Client: A tryptophan sits among the helices of this site, with phenylalanines and histidines nearby. The target is a bacterial cyclase, and the binder is an 86-residue minibinder.

Target sequence: MISNYLSGDKALTYMLVRHKVADFARWKQIFDSHKEAQEKAGLKLKHLWRNLDDSNEVFFLFEVEDLKRAQAFLSSQDPKVKDEAGVRDEPDLYFLS

Starting binder: SITREELERFREEVEGAVAFAPVMPFQLTNAKLSLERFARESGLLSEEELAEIEREVAAIDSPEKSAEFLRLVERVLAALERRLSQ

The predicted pose of the binder on its target:
Amino acid sequence: MISNYLSGDKALTYMLVRHKVADFARWKQIFDSHKEAQEKAGLKLKHLWRNLDDSNEVFFLFEVEDLKRAQAFLSSQDPKVKDEAGVRDEPDLYFLS
Amino acid sequence: SITREELERFREEVEGAVAFAPVMPFQLTNAKLSLERFARESGLLSEEELAEIEREVAAIDSPEKSAEFLRLVERVLAALERRLSQ
């Protein structure tokens, strides 16, 4: 395969989320009930982890079908407020390739 | 009145808002307000229909009801689509 013709165009894009929750069991129940909405938005859950040192700190990885759609949604939030809110237990989100 | 493109863009925005609600709880509240605004601004619904939508939106009072909210969104959008064809 000629790799330079496929590089970047077909690369999978991911979104990693870090979030501290008040109660993992209740959060997980709500999170699981949103699977259909996530998939309609082009987000497919690949992994969910819990911090060994704080079981209420969750990390999860979405495969992102439409990066521009996901970025457009998140950019409708004020980036400055989002950055400041992250210090106060707001989720952190990272797009990865 | 609204266009079919605006209707589809709105659907995508609401789906995104609901998908992020477990980590950004304000997104469900924003999506609820957006549905009410979009329905009113469409120019295709009576005041009685808008009042019914407002009551149904108010009943969606927690993230656990997100599937119920999405069903409401689809029902409202289907009604708007039918009226665009009239």
């Amino acid at each position: 395969m000629i790799s330079n013709y496929l590089s970047g165009d077909k690369a999978l894009t991911y979104m990693l989320v870090r979030h501290k929750v008040a109660d993992f069991a209740r959060w997980k129940q709500i999170f699981d009930s949103h699977k259909e909405a996530q998939e309609k938005a082009g987000l497919k859950l690949k992994h969910l982890w819990r911090n060994l040192d704080d079981s209420n700190e969750v990390f999860f990885l979405f495969e992102v079908e439409d990066l521009k759609r996901a970025q457009a949604f998140l950019s409708s939030q004020d980036p400055k407020v989002k950055d400041e809110a992250g210090v106060r237990d707001e989720p952190d989100l990272y797009f990865l390739s | 009145s609204i266009t079919r493109e605006e209707l589809e863009r709105f659907r995508e925005e609401v789906e995104g808002a609901v998908a992020f609600a477990p980590v950004m709880p304000f997104q469900l509240t924003n999506a609820k307000l957006s549905l009410e605004r979009f329905a009113r601004e469409s120019g295709l619904l009576s005041e009685e229909e808008l009042a019914e939508i407002e009551r149904e939106v108010a009943a969606i009072d927690s993230p656990e009801k997100s599937a119920e909210f999405l069903r409401l969104v689809e029902r409202v959008l289907a009604a708007l689509e039918r009226r665009l064809s009239q």

Consultant: Every structure and binding effect here is computed, not measured. Each variant changes the binder and is compared with the running best, initially the starting design.

Client: Should I expect E13I with V18I to boost binding?

Consultant: No, expect a decline. In the binder's first helix, Glu13 grazes the target's Phe73, and Val18 rests on the target's Ala37. The variant cannot be placed reliably, so its contacts are unknown and neither change can be singled out.

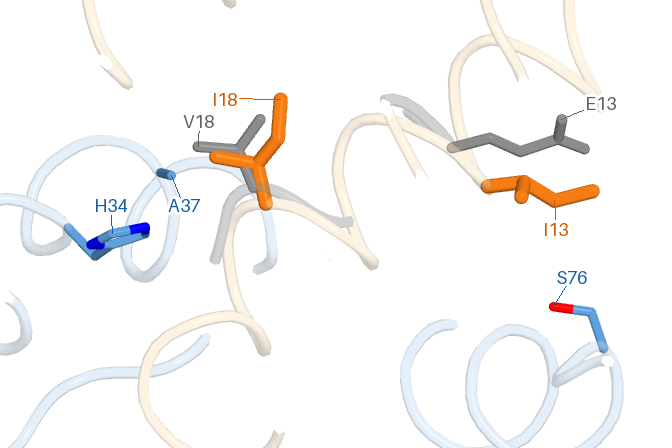
E13I and V18I near the target's His34, Ala37 and Ser76, with old side chains gray, new ones orange and target residues blue. Throughout, dashed lines are the polar contacts of just the one model drawn; a bond that most other predictions lack is treated as absent in the text.

Client: Does the M24P and Q27L variant lose affinity for the target?

Consultant: Yes, a loss is predicted. The binder's loop residue Met24 touches the target's Leu74, while Gln27, in its second helix, hydrogen-bonds to the target's Gln77. The new arrangement is uncertain, but proline restricts the backbone and leucine's side chain cannot form that bond.

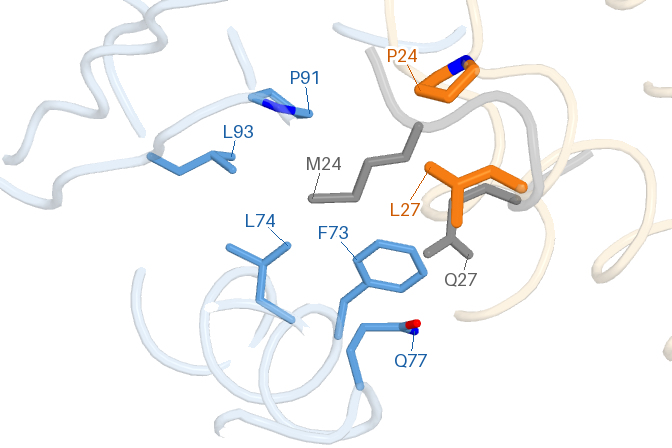
M24P and Q27L overlaid on the earlier pose, near the target's Phe73, Leu74 and Gln77.

Client: What happens to binding with G16F and F20Q?

Consultant: It likely goes down, and no dependable pose emerges. In the binder's first helix, Gly16 only skims the target, while Phe20 nestles among the target's Met15, Leu43, Phe73, Leu74 and Leu93. Polar glutamine may suit that greasy pocket poorly, or the added ring may crowd the interface.

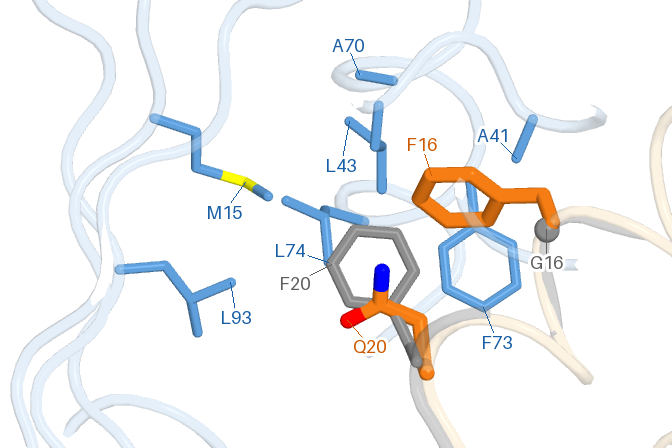
G16F and F20Q overlaid on the earlier pose, near the target's Met15, Ala41, Leu43 and Phe73.

Client: Is P22D with E64Y predicted to improve on the running best?

Consultant: No, a step backward, with no trustworthy placement. The binder's Pro22 lies against the target's Phe31 and His34, and its backbone hydrogen-bonds to that tryptophan, Trp27. Aspartate would bring charge into this aromatic corner, though replacing Glu64, a binder loop residue touching the target's Ile30, could also matter.

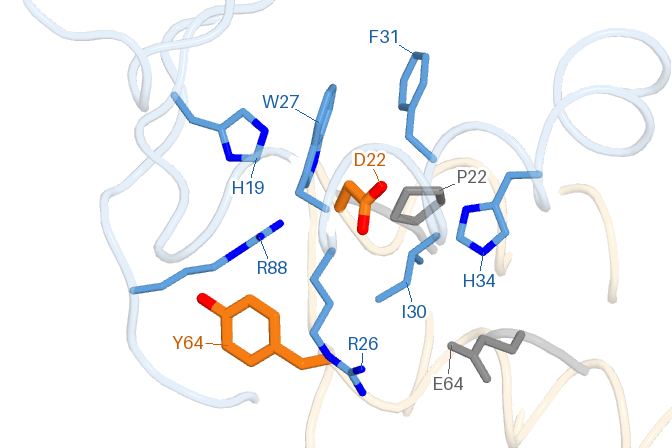
P22D and E64Y near the target's Trp27, Ile30, Phe31 and His34.

Client: Could E15Y weaken the interaction?

Consultant: Unlikely; it should strengthen it greatly. In the binder's first helix, Glu15 touches the target's Lys40 and forms a salt bridge with its Arg69. Tyrosine gives up the bridge, keeps Lys40 and reaches the target's Ala37, which also gains the binder's Ala19 and loses its Leu70. A broad ring against this helix seems worth more than the charge pair. E15Y joins the running best.

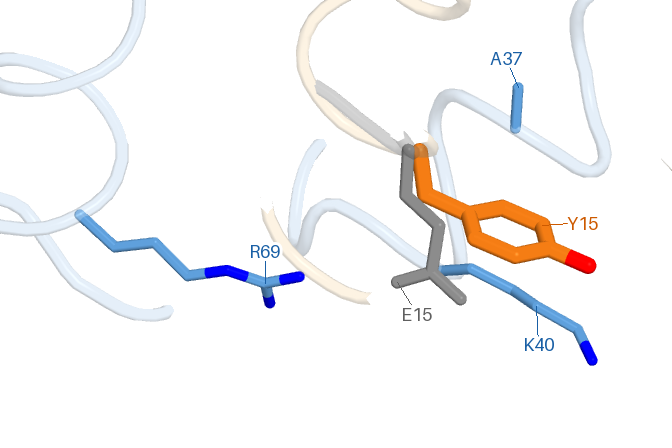
E15Y near the target's Ala37, Lys40 and Arg69.

Client: Should I expect F20M to boost binding?

Consultant: No, expect a decline. Methionine keeps the target's Met15 and Leu74 but loses its Leu43 and Phe73. Elsewhere, the binder's Tyr15 leaves the target's Ala37, and its Gln27 loses the hydrogen bond. A slender, flexible chain apparently fills the pocket less well than a ring.

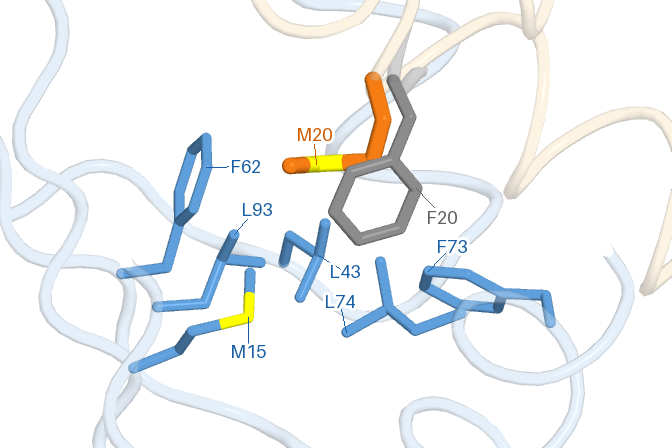
F20M among the target's Met15, Leu43, Phe73 and Leu74.

Client: Does the A19T and F26K variant lose affinity?

Consultant: Yes, a large loss is predicted, and its position is unclear. The binder's Ala19 sits against the target's Ala37 and Gln38, where threonine may be too bulky. In the binder's second helix, Phe26 contacts the target's Gln77, Val81 and Lys82, so lysine would trade a ring for a positive charge near another.

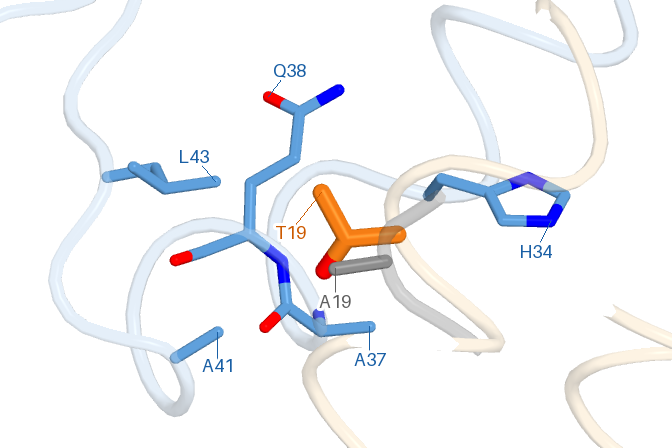
A19T near the target's His34, Ala37 and Gln38.

Client: What happens to binding with E12Y and A21T?

Consultant: It likely falls sharply. Along the binder's first helix, Glu12 leans on the target's Arg69, and Ala21 brushes the target's His34. Lost charge complementarity or added bulk could be responsible, but without a credible pose the contacts cannot say.

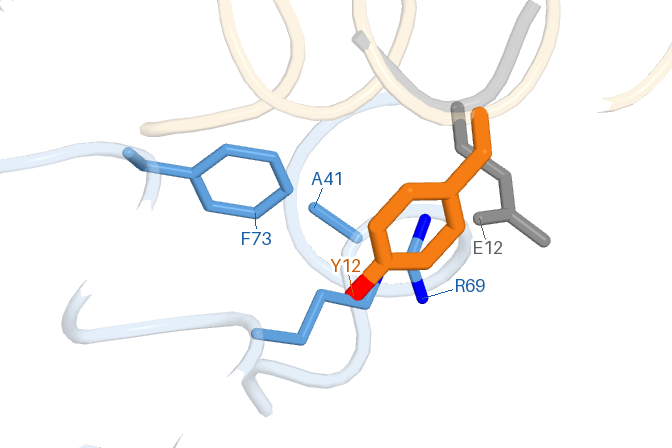
E12Y overlaid on the earlier pose, near the target's Ala41, Arg69 and Phe73.

Client: Would you tell me whether G16A is predicted to beat the running best?

Consultant: No, roughly equal. The binder's Gly16 scarcely reaches the target's Ala41 and Phe73. Alanine's methyl group meets Phe73 properly, but the binder's Met24 loses the target's Leu93, perhaps offsetting the gain. Glycine stays.

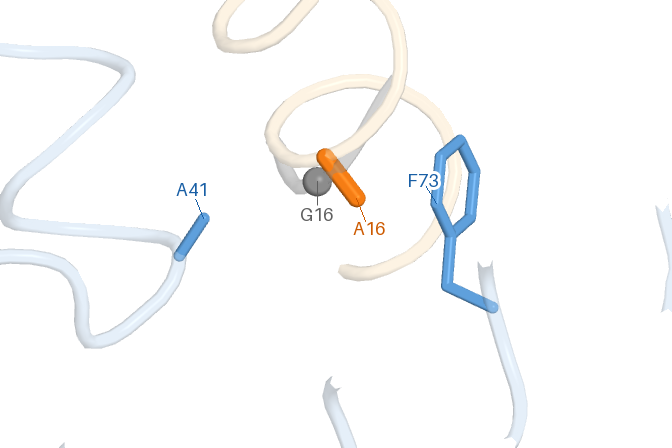
G16A near the target's Ala41 and Phe73.

Client: Could V18I with V23T weaken the interaction?

Consultant: Yes, it likely weakens it greatly, leaving the pose unresolved. The binder's loop residue Val23 fits against the target's His19, Phe60 and Pro91. Threonine is similar in shape but puts a hydroxyl in largely nonpolar surroundings. The larger isoleucine beside the target's Ala37 may contribute too.

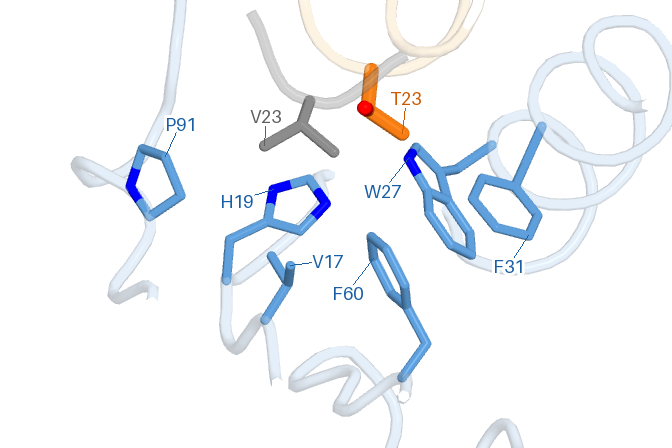
V23T overlaid on the earlier pose, near the target's His19, Phe60 and Pro91.

Client: Should I expect A21K with M24F to boost binding?

Consultant: No, expect a steep decline and no reliable placement. In the running best, the binder's Met24 lies along the target's Leu74, Pro91 and Leu93, where a rigid ring may fit badly. Alternatively, a long, charged lysine may be unwelcome near the target's His34.

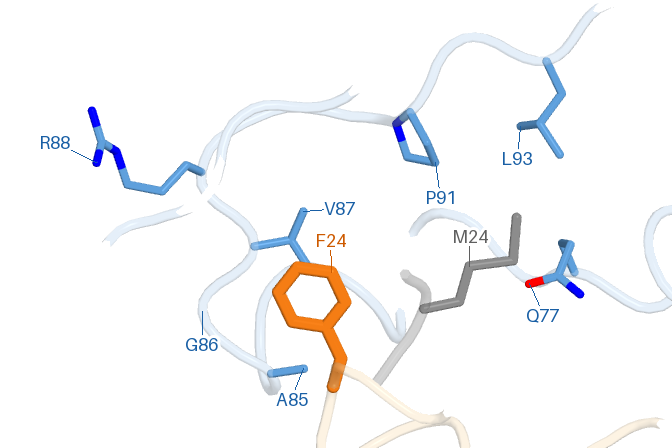
M24F overlaid on the earlier pose, near the target's Val87, Pro91 and Leu93.

Client: Does the E64N variant lose affinity?

Consultant: Yes, heavily, according to the prediction, which finds no convincing pose. Asparagine is shorter than the binder's Glu64 and uncharged, but the modest original contact with the target's Ile30 does not explain so large an effect.

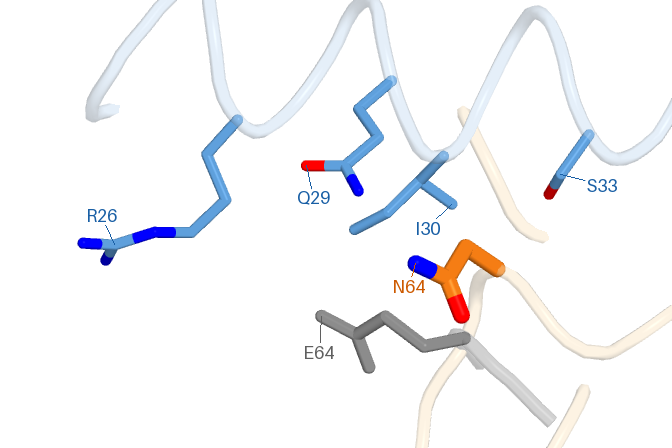
E64N near the target's Arg26 and Ile30.

Client: What happens to binding in the A19V variant?

Consultant: It likely drops a long way, and the binder's placement becomes doubtful. Valine, like the earlier threonine, branches close to the backbone. The space against the target's Ala37 and Gln38 may hold little more than alanine's methyl group.

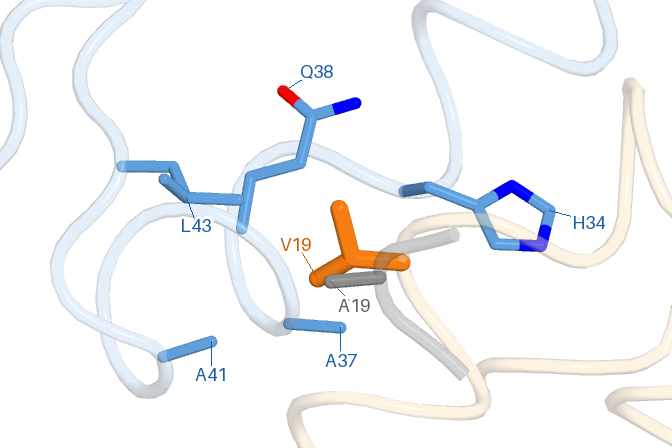
A19V overlaid on the earlier pose, near the target's Ala37, Gln38 and Leu43.

Client: Is G16W with V23N a predicted improvement on the running best?

Consultant: No, a big step backward, without a dependable pose. Tryptophan may overfill the gap by the target's Ala41 and Phe73, which tolerates alanine. Asparagine would replace valine's nonpolar contact with the target's Phe60 and Pro91. Either could account for it.

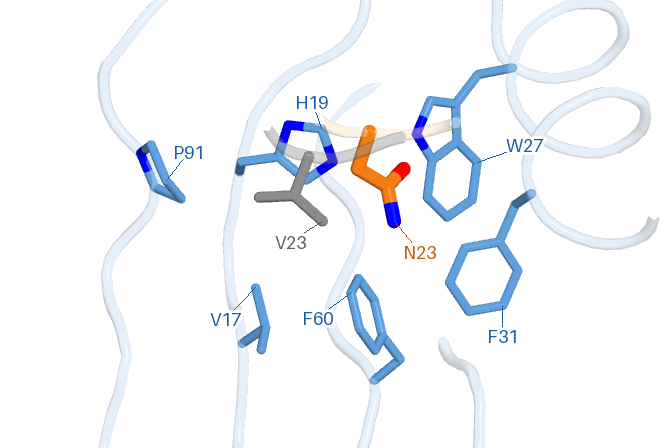
V23N overlaid on the earlier pose, near the target's His19, Phe60 and Pro91.

Client: Could F26I with Q27R weaken the interaction?

Consultant: Yes, it likely weakens it severely, though the new geometry is uncertain. Isoleucine removes the flat ring beside the target's Val81 and Lys82. Arginine, longer and charged, may not reproduce the binder's hydrogen bond to the target's Gln77.

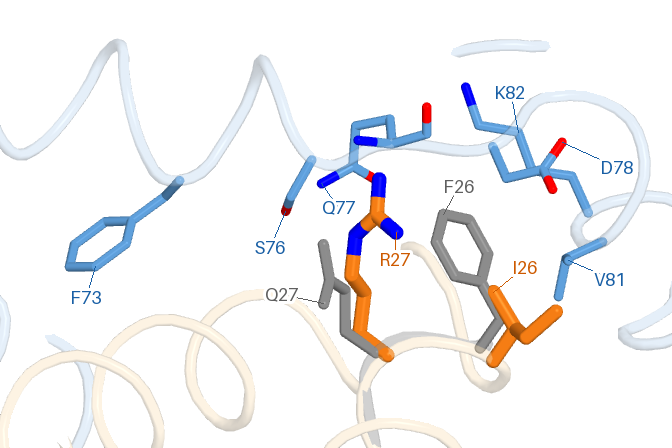
F26I and Q27R overlaid on the earlier pose, near the target's Gln77, Val81 and Lys82.

Client: Should I expect F20I to boost binding?

Consultant: No, expect a large decline. Isoleucine retains only the target's Leu74, losing its Met15, Leu43 and Phe73. As with methionine, being hydrophobic seems insufficient: this pocket appears to need the ring's reach and breadth.

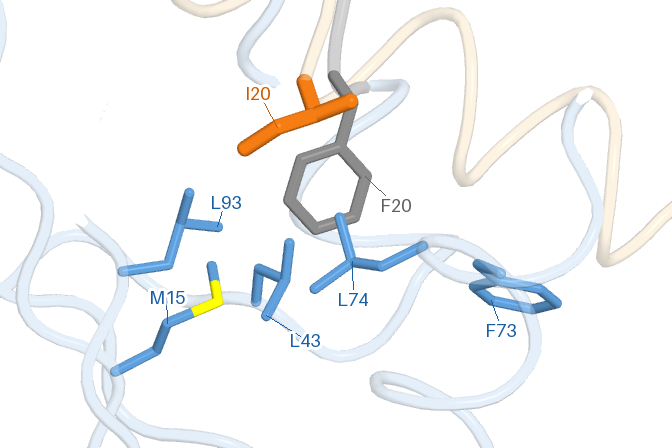
F20I among the target's Met15, Leu43, Phe73 and Leu74.

Client: Does the V18K variant lose affinity?

Consultant: Yes, a major loss is expected, with no clear pose. The binder's Val18 offers a compact nonpolar surface to the target's Ala37. Lysine's length and charge probably suit that spot poorly, with the target's Lys40 nearby.

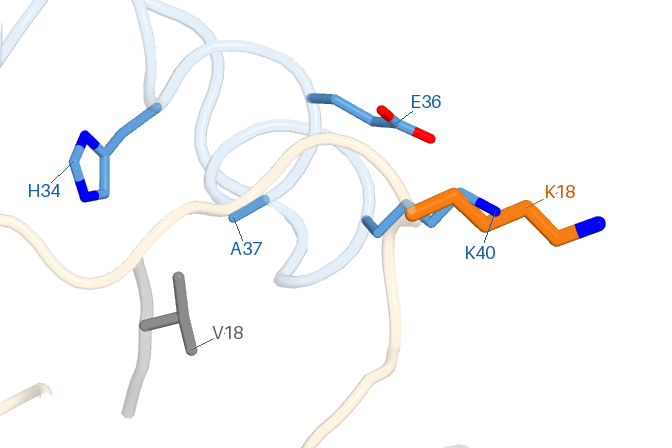
V18K near the target's Glu36, Ala37 and Lys40.

Client: What happens to binding with P22H and M24L?

Consultant: It likely falls substantially, and the placement is unreliable. Losing the binder's Pro22 may loosen the loop that hydrogen-bonds to the target's Trp27. Branched leucine may also follow the target's Pro91 and Leu93 less well than methionine. The effects cannot be separated.

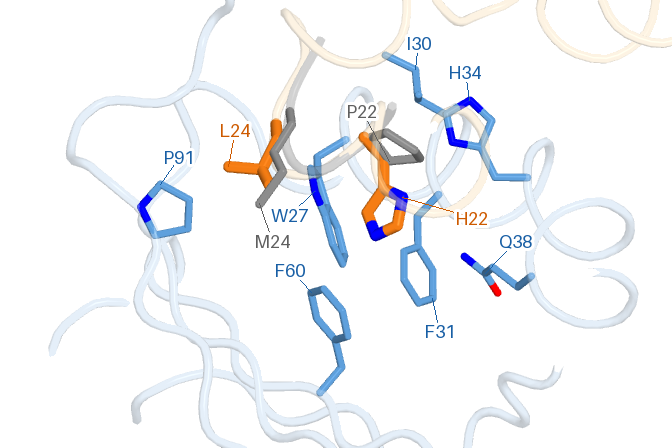
P22H and M24L near the target's Trp27, Phe31, His34 and Pro91.

Client: Is E13I with F26Y predicted to improve on the running best?

Consultant: Yes, an improvement. Where the binder's Glu13 only grazes the target's Phe73, isoleucine settles against both Phe73 and Ser76. Tyrosine keeps the target's Lys82 and exchanges its Gln77 and Val81 for Val87 and Glu90, hydrogen-bonding to the latter. The binder's Tyr15 also gains the target's Ala41. Added nonpolar contact and the new hydroxyl both plausibly help, but neither change is tested alone. Both are kept.

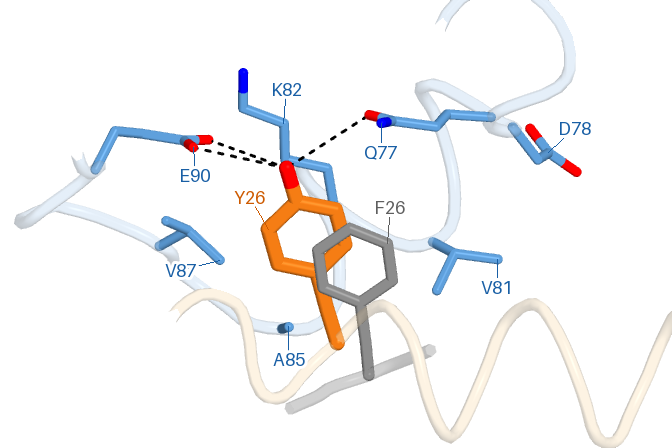
F26Y near the target's Lys82, Val87 and Glu90.

Client: Which design is best overall?

Consultant: The one carrying E13I, E15Y and F26Y. It is predicted to bind far better than the start, with a confidently modelled interface.

Final binder: SITREELERFREIVYGAVAFAPVMPYQLTNAKLSLERFARESGLLSEEELAEIEREVAAIDSPEKSAEFLRLVERVLAALERRLSQ

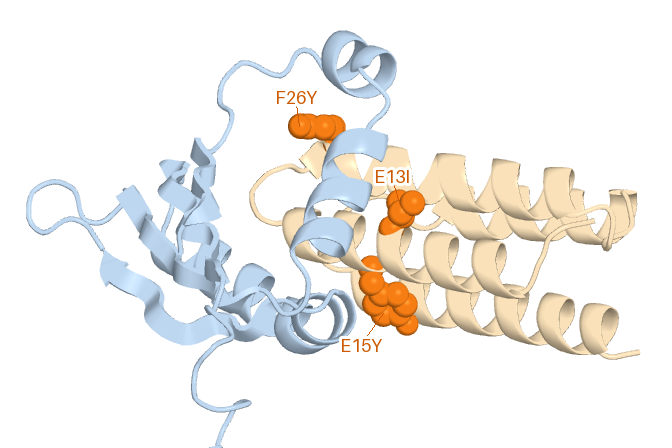
The final complex, with the target pale blue, the binder pale orange and side chains that differ from the start as orange spheres.

Client: What does this target want from a binder?

Consultant: The predictions favor an aromatic ring at binder position 20, filling the pocket of the target's Met15, Leu43, Phe62, Phe73 and Leu93. They favor tyrosine at 15 against the target's Ala37, Lys40 and Ala41, with compact valine and alanine at 18 and 19. Isoleucine at 13 and tyrosine at 26 are favored as a pair, meeting the target's Phe73 and Glu90 respectively.

The binder's Pro22, Val23 and Met24 supply a nonpolar loop with a backbone bond to the target's Trp27, and its Gln27 bonds to the target's Gln77. These look worth keeping, although they are only ever changed in pairs of changes.

The predictions argue against methionine or isoleucine at binder position 20, lysine at 18, valine at 19 and asparagine at 64. More tentatively, they discourage large rings at 16, polar residues at 23 and losing the ring at 26.